# An antibody against a charged surface of a MucR regulator

Charged and polar side chains are content in water, so a binder that covers them must replace the partners they lose. That is the problem posed by this site on a MucR family transcriptional regulator from Rhodobacterales, where an arginine-rich helix sits among glutamates, leucines and polar loops.

Target sequence: MSGTGAGDGSGRGLRPRPAVPVETSVTPDYIICLETGRKLVLLRRHLRERLNLTPEEYRRKWGLPPEYPMAAPNYARKRAQIYP

Starting antibody Fv: VH: EVQLQESGPSLVKPSQTLSLTCSVTGDSDTDGAWSWIRKFPGNKLEYMGYILYSGYTVYHPSLKSRISITRDTSKNQYYLQLNSVTTEDTATYYCARNSLKYWGQGTSVTVSS VL: DIVLTQSPATLSVTPGDSVSLSCRASQSVDDDLHWYQQKSHESPRLLIKYASERASGIPSRFSGSGSGTDFTLSINSVETEDFGMYFCQQRKDETRTFGGGTKLEIK

The two are predicted to dock like this:
Amino acid sequence: MSGTGAGDGSGRGLRPRPAVPVETSVTPDYIICLETGRKLVLLRRHLRERLNLTPEEYRRKWGLPPEYPMAAPNYARKRAQIYP
Amino acid sequence: EVQLQESGPSLVKPSQTLSLTCSVTGDSDTDGAWSWIRKFPGNKLEYMGYILYSGYTVYHPSLKSRISITRDTSKNQYYLQLNSVTTEDTATYYCARNSLKYWGQGTSVTVSS
Amino acid sequence: DIVLTQSPATLSVTPGDSVSLSCRASQSVDDDLHWYQQKSHESPRLLIKYASERASGIPSRFSGSGSGTDFTLSINSVETEDFGMYFCQQRKDETRTFGGGTKLEIK
């Protein structure tokens, strides 16, 4: 599906439409990137390496709370058990 | 292999608009970022801004009033416009991709009467 | 704006020497500090990303260290192809500022 949003050169500052609704973007096993629609376990790496975005810039762009995860919850839980 | 090439005029007069094109080959990726960077005489680099495939742009604050970065995804081309140039905009201009992993060869632009 | 100060401005060495290049940030950039090499008549090349991670294809004689405000690029046993300019860049905020560069030249 093709969406159009702010940033086409118009400079109006309108917030573009996310690839999926924010409230459905996080599941226990993956996060959907609001910019690209990709299903990811490691959102932070995708943002930093492909999109030139920091997690803070991403959260600010999409109006996300500071606790919005940068990795799938199940992955973060398993990692915390291995590296307490 | 991803290749980027800048093109545009090598000479622009003060007060005119500088327009450059970045042509991308070897990748049709839809989840990347495309940046413009310039290098002034004296080896000073300045990050100018970038555009995402979605059209979202981020500009260096000092350039915000006169820079525009746009794209045409059907041509896989990315554009820089810099309005109201002065001699201080004389530089080599580069496009780069994916958090500056891939760089074009650069194009030299002189702003002079 | 986050200012990056590189030192020294010029470093004259003989091939085989080991060197360290400094980059200091005016405020913390966490690990969002990256190093580039630019040789004469070439485009910049990404060497080190996120302070210490070598980019793909970069020789092991290059290494990076530091976090926060104080960062170092080390070149162990400089080779003749290493002469040129070295720049650090922060990507913590939208200015994505570069340092002023260090010129590595043959003594």

Residues are numbered sequentially along each chain, not by an antibody convention. All structures and binding effects here are model predictions, untested by experiment.

At the outset, heavy-chain Asp29 and Asp31 pair with the target's Arg50, while light-chain Asp31 and Asp32 pair with its Arg48. Heavy-chain Tyr47 and Tyr50 and light-chain Arg96 gather around target Asn52. Each candidate is made from the current lead, the best design so far, and compared with it.

## The loops around target Arg50 and Asn52

Heavy-chain D31G + G32D + L52E gives a far poorer predicted binder. In the lead, CDR-H1 Asp31 forms salt bridges with target Arg38 and Arg50, Gly32 grazes Arg50 and Leu51, and CDR-H2 Leu52 rests against Glu35 and Leu51. The candidate cannot be placed reliably, so its contacts are unknown. Putting a glutamate beside Glu35 is one plausible liability.

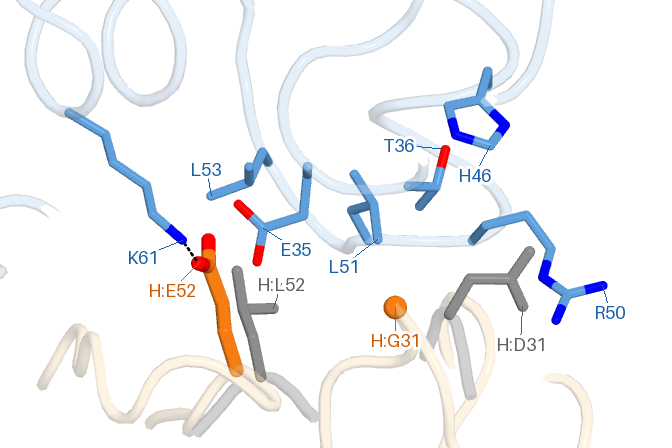
Heavy-chain D31G and L52E near target Glu35, Arg50 and Leu51, with old side chains gray, new ones orange and target residues blue. Only one of the repeated predictions is pictured each time, with dashes for its possible hydrogen bonds; the text follows the consensus of the predictions, so the two can differ.

Heavy-chain S54A + N98D with light-chain R96I is expected to hurt binding severely, and again no dependable pose emerges. Alanine lacks the hydroxyl that Ser54 offers target Glu35. Isoleucine cannot reproduce the hydrogen bonds from CDR-L3 Arg96 to target Asn52, or its salt bridge with Glu57. Heavy-chain Asn98 has only marginal contact, but its replacement may share the blame.

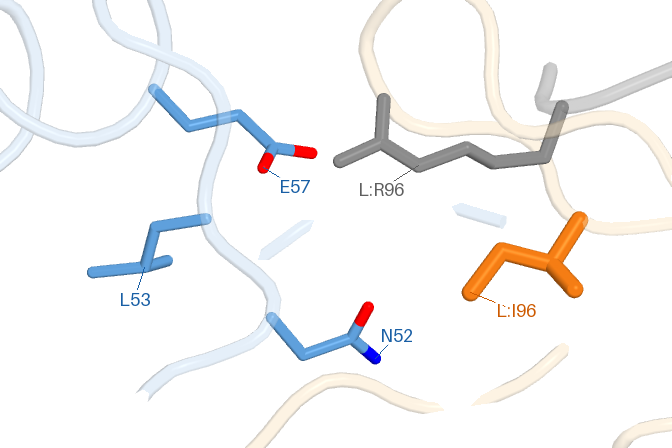
Light-chain R96I beside target Asn52, Leu53 and Glu57.

Heavy-chain D31W + Y50N with light-chain K49N comes out far behind in the prediction. Trp31 lies against target Thr36 and makes a backbone hydrogen bond to Arg50, but gives up the aspartate's salt bridges. Asn49, in the light-chain framework, loses the lysine's pairing with target Glu49. Heavy-chain Asn50 still bonds to the backbone of target Asn52, although the pose shifts and heavy-chain Tyr47 lets go of that residue. New hydrogen bonds apparently fail to repay these losses.

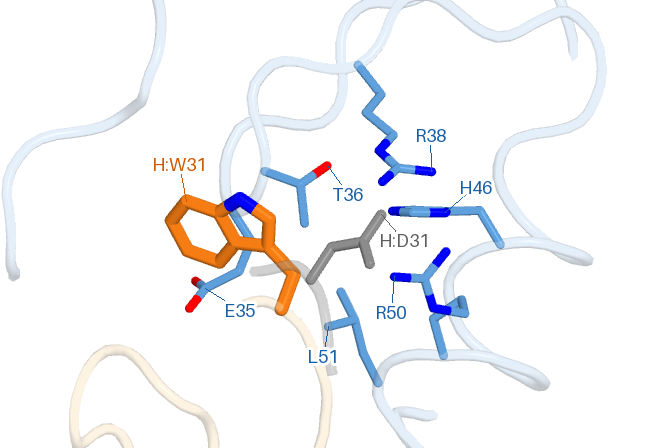
Heavy-chain D31W among target Thr36, Arg38 and Arg50.

Heavy-chain D31S + L52H + S99D is predicted to weaken binding greatly, leaving no trustworthy pose. It removes the charge at 31, makes the hydrophobic contact with target Leu51 more polar, and replaces CDR-H3 Ser99, which bonds to the backbone of target Arg48 and Asn52. Aspartate may suit those carbonyl-rich surroundings poorly, though its effect is not isolated.

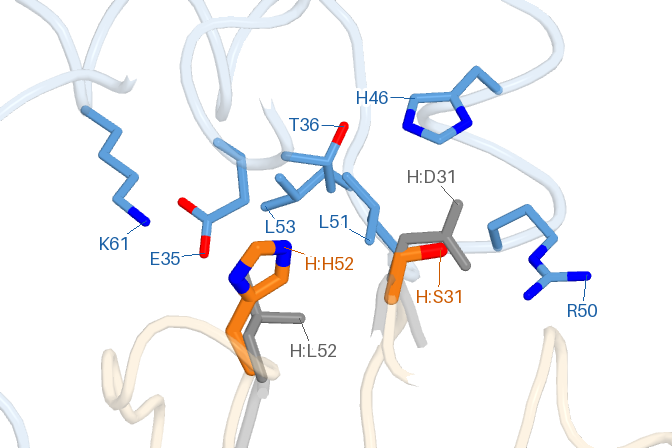
Heavy-chain D31S and L52H, laid onto the lead's pose, near target Glu35, Arg50 and Leu51.

Heavy-chain G32E + Y50K + G55V + T57S also falls far behind in the prediction, with no convincing placement. Of the original residues, only Tyr50 makes substantial contact, lying against target Asn52 and bonding to its backbone. A flexible, charged lysine is probably a poor stand-in for that ring, and replacing the glycines could also strain the loops.

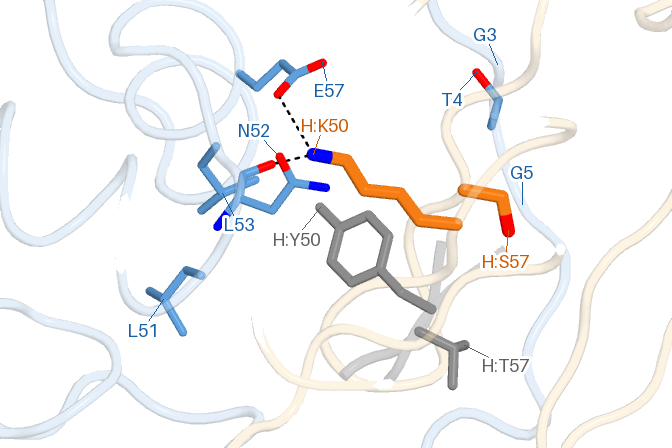
Heavy-chain Y50K and T57S with target Leu51, Asn52 and Glu57.

## The Glu35 edge and the Arg48 flank

Heavy-chain S54K alone makes a poorer predicted binder. Lysine might seem a natural partner for target Glu35, yet it bonds to that residue's backbone and forms no salt bridge. The serine's hydrogen bond to the carboxylate disappears, as does the bond from light-chain Tyr50 to the backbone of target Arg48. A short hydroxyl seems better positioned here than a long cation.

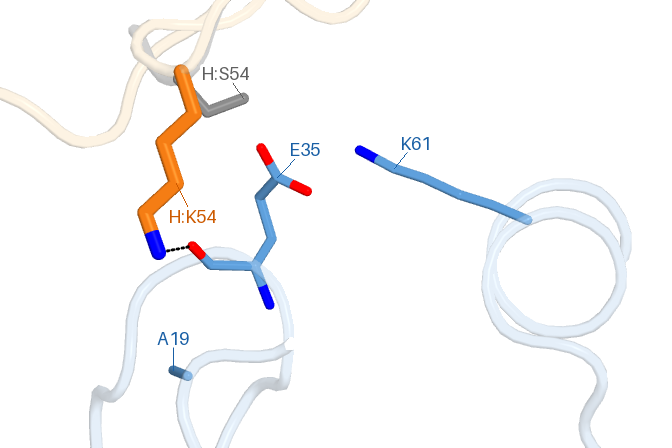
Heavy-chain S54K near target Ala19, Glu35 and Lys61.

Heavy-chain N98L + S99F with light-chain Y50P + R91D is expected to do great harm to binding. The lead meets target Arg48 through heavy-chain Ser99 and light-chain Tyr50, whereas Asn98 and Arg91 only brush the target. Both hydroxyls vanish, CDR-H3 becomes greasier and CDR-L3 undergoes a charge reversal. With the pose unresolved, these effects cannot be separated.

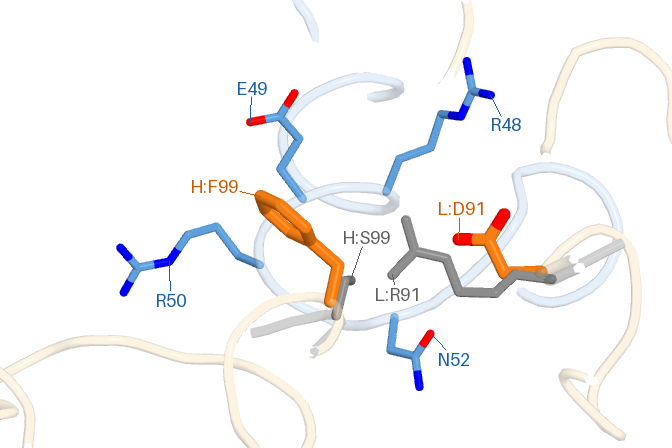
Heavy-chain S99F and light-chain R91D, laid onto the lead's pose, near target Arg48, Glu49, Arg50 and Asn52.

Heavy-chain S54N + S99T with light-chain D31E + D32N is a much poorer predicted binder and has no reliable pose. The substitutions look conservative, but each alters a working contact. The serines supply hydrogen bonds, and the CDR-L1 aspartates pair with target Arg48. Small changes in reach, branching and charge may add up. The starting design remains the current lead.

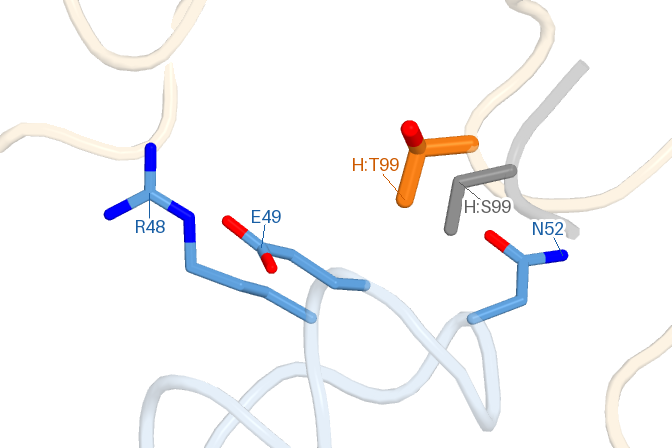
Heavy-chain S99T beside target Arg48, Glu49 and Asn52.

## CDR-H2 and the rim of CDR-L3

Heavy-chain Y53P + Y56T with light-chain K92Q comes out ahead in the prediction. Tyr53 has no stable contact, whereas Pro53 nestles against target Glu35, Thr36 and Leu51. Thr56 keeps the tyrosine's contact with Lys61 and adds a hydrogen bond to it. Light-chain position 92 stays peripheral.

The pose shifts, bringing heavy-chain Leu52 against target Leu53 and giving Ser54 new bonds to Glu35 and Lys61, while heavy-chain Asp31 loses its salt bridge with Arg50. A closer-fitting CDR-H2 is a reasonable explanation, though no substitution earns individual credit. This candidate becomes the current lead.

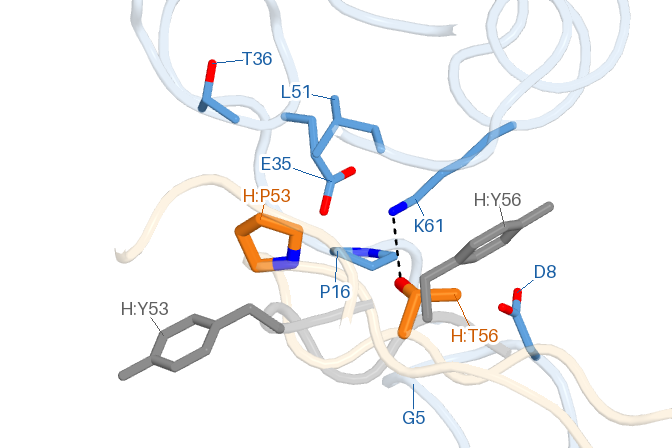
Heavy-chain Y53P and Y56T with target Glu35, Thr36, Leu51 and Lys61.

Heavy-chain S54P is predicted to weaken binding. Ser54 now bonds to target Glu35 through both backbone and side chain, and also to Lys61. Proline, with neither an amide hydrogen nor a hydroxyl, merely rests against Glu35, and its neighbours Leu52 and Pro53 lose touch with that residue. As with lysine, the loss of well-placed hydrogen bonds probably explains the result.

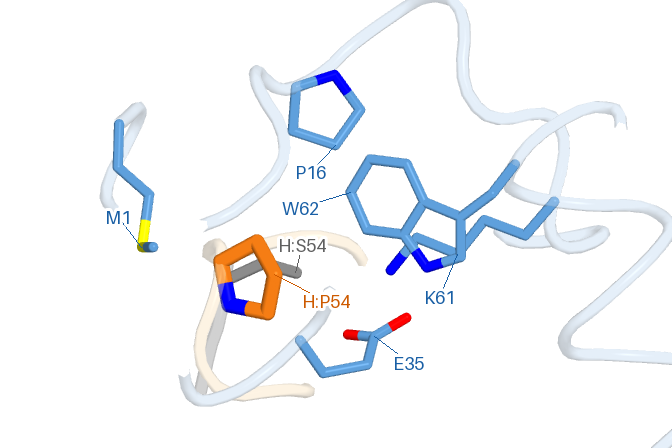
Heavy-chain S54P near target Pro16, Glu35 and Lys61.

Light-chain E94Q leaves predicted binding essentially unchanged. Removing a negative charge near target Glu57 sounds useful, but both side chains only skim it, presumably too loosely for charge to matter. The current lead stands.

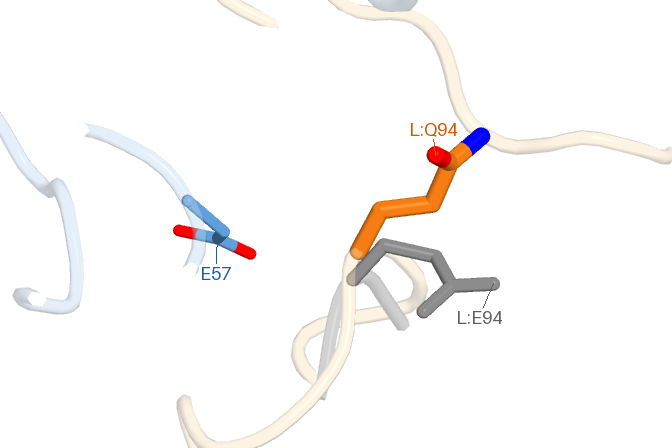
Light-chain E94Q beside target Glu57.

## CDR-H1 and the surrounding loops

Heavy-chain G32W yields a better predicted binder. Where glycine scarcely reaches the target, tryptophan lies against Arg50, and a broad aromatic ring suits arginine's flat cation and aliphatic stem. Nearby, heavy-chain Asp31 gains a backbone hydrogen bond to Arg50 and Asp29 pairs with Arg38. In CDR-H3, Ser99 loses bonds to the target backbone while Asn98 gains one. The benefit belongs to this single substitution, which is carried forward.

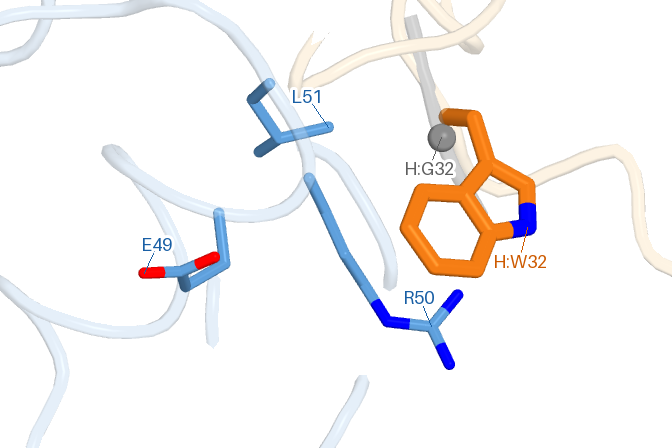
Heavy-chain G32W with target Glu49, Arg50 and Leu51.

Heavy-chain D31R with light-chain Y50G + E94Q + T95P is expected to help binding. Arg31 keeps the backbone bond to target Arg50 and adds a hydrogen bond to the backbone of Thr36, but trades a salt bridge with Arg38 for like-charge proximity. Light-chain Gly50 surrenders the tyrosine's hold on target Arg48, while light-chain Asp32 regains a salt bridge there. Gln94, neutral when tried alone, remains marginal, and Pro95 makes no steady contact.

These contacts do not clearly explain the gain. They do show that heavy-chain Asp31 and light-chain Tyr50 are replaceable in this setting. All four substitutions enter the current lead.

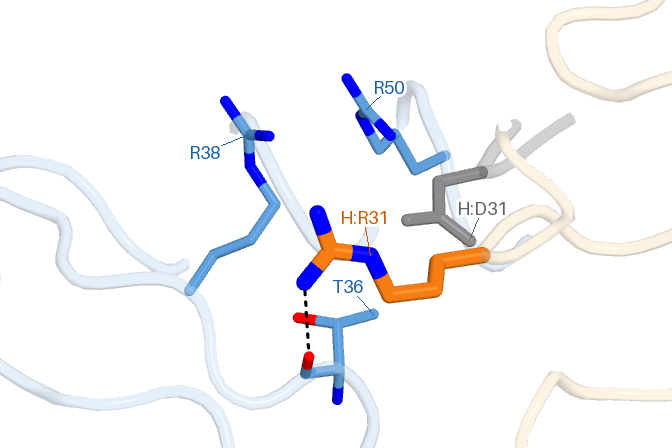
Heavy-chain D31R among target Thr36, Arg38 and Arg50.

Heavy-chain T56F + S99R with light-chain Q94N + R96H is predicted to weaken binding sharply, and its pose is uncertain. Phenylalanine cannot supply Thr56's hydrogen bond to target Lys61, and arginine may crowd the spot where Ser99 meets Glu49. Histidine, shorter and mostly neutral, is unlikely to span Asn52 and Glu57 as light-chain Arg96 does.

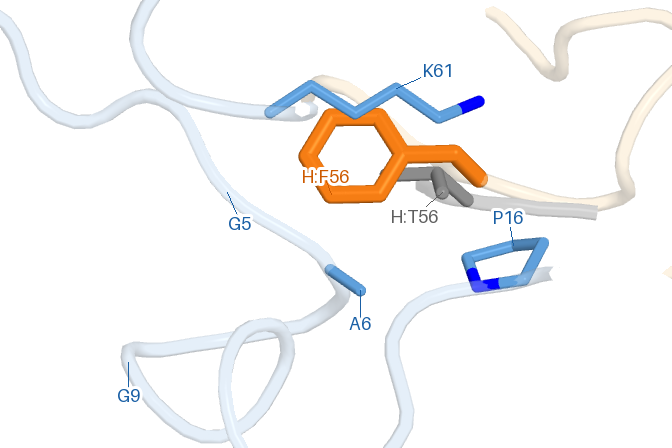
Heavy-chain T56F near target Gly9, Pro16 and Lys61.

Heavy-chain Y50L + L52F + S54T with light-chain D32F ends up far behind in the prediction. Leu50 loses the tyrosine's bond to the backbone of target Asn52. Phe52 keeps the leucine's partners, and Thr54 still bonds to Glu35 but no longer to Lys61. The pose shifts, and both CDR-L1 positions, 31 and 32, lose their salt bridges with Arg48 as Phe32 settles against Arg44, Thr54 and Pro55. The added packing seems insufficient compensation.

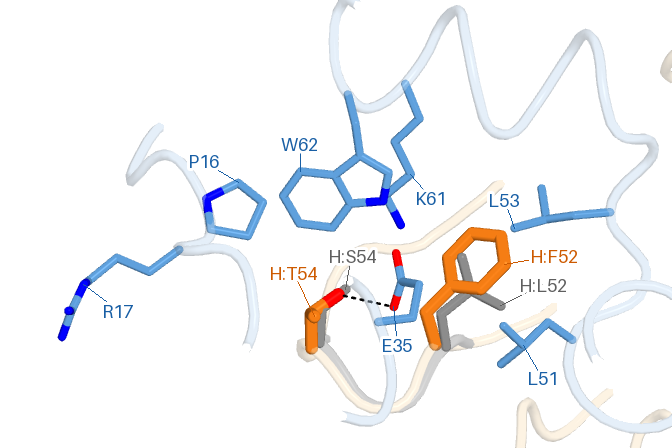
Heavy-chain S54T and L52F with target Glu35, Leu51, Leu53 and Lys61.

## The interface as a whole

The best design carries heavy-chain D31R + G32W + Y53P + Y56T and light-chain Y50G + K92Q + E94Q + T95P. It is a far better predicted binder than the starting antibody, with a confidently modelled interface.

Its sequence: VH: EVQLQESGPSLVKPSQTLSLTCSVTGDSDTRWAWSWIRKFPGNKLEYMGYILPSGTTVYHPSLKSRISITRDTSKNQYYLQLNSVTTEDTATYYCARNSLKYWGQGTSVTVSS VL: DIVLTQSPATLSVTPGDSVSLSCRASQSVDDDLHWYQQKSHESPRLLIKGASERASGIPSRFSGSGSGTDFTLSINSVETEDFGMYFCQQRQDQPRTFGGGTKLEIK

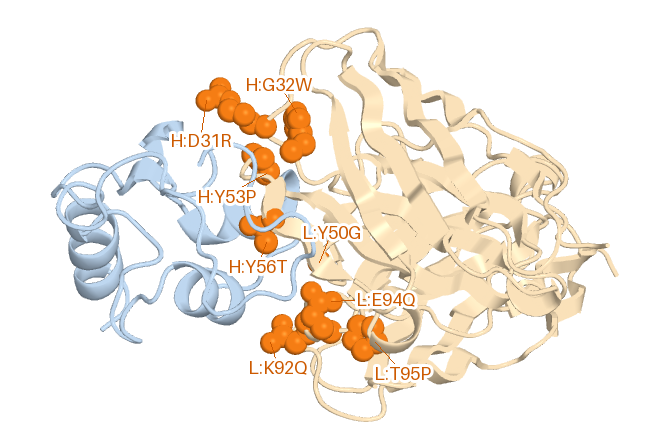
The final complex, with the target pale blue, the binder pale orange and side chains that differ from the start as orange spheres.

Around target Arg50, the predictions favor an aromatic side chain at heavy-chain 32, the only gain traced to one substitution, alongside acidic Asp29. They favor a compact CDR-H2, with Leu52 and Pro53 covering target Leu51 and small hydroxyl-bearing residues at 54 and 56 meeting Glu35 and Lys61.

The preferred designs also retain heavy-chain Tyr47 and Tyr50 and light-chain Arg96 around target Asn52, a small serine at heavy-chain 99, and light-chain Asp31 and Asp32 facing Arg48. Evidence for these is less direct, since they were changed only in combinations or, for Tyr47, never changed. The predictions argue against lysine or proline at heavy-chain 54, against stripping several polar contacts at once, and against choosing a side chain by charge alone without asking where it can reach.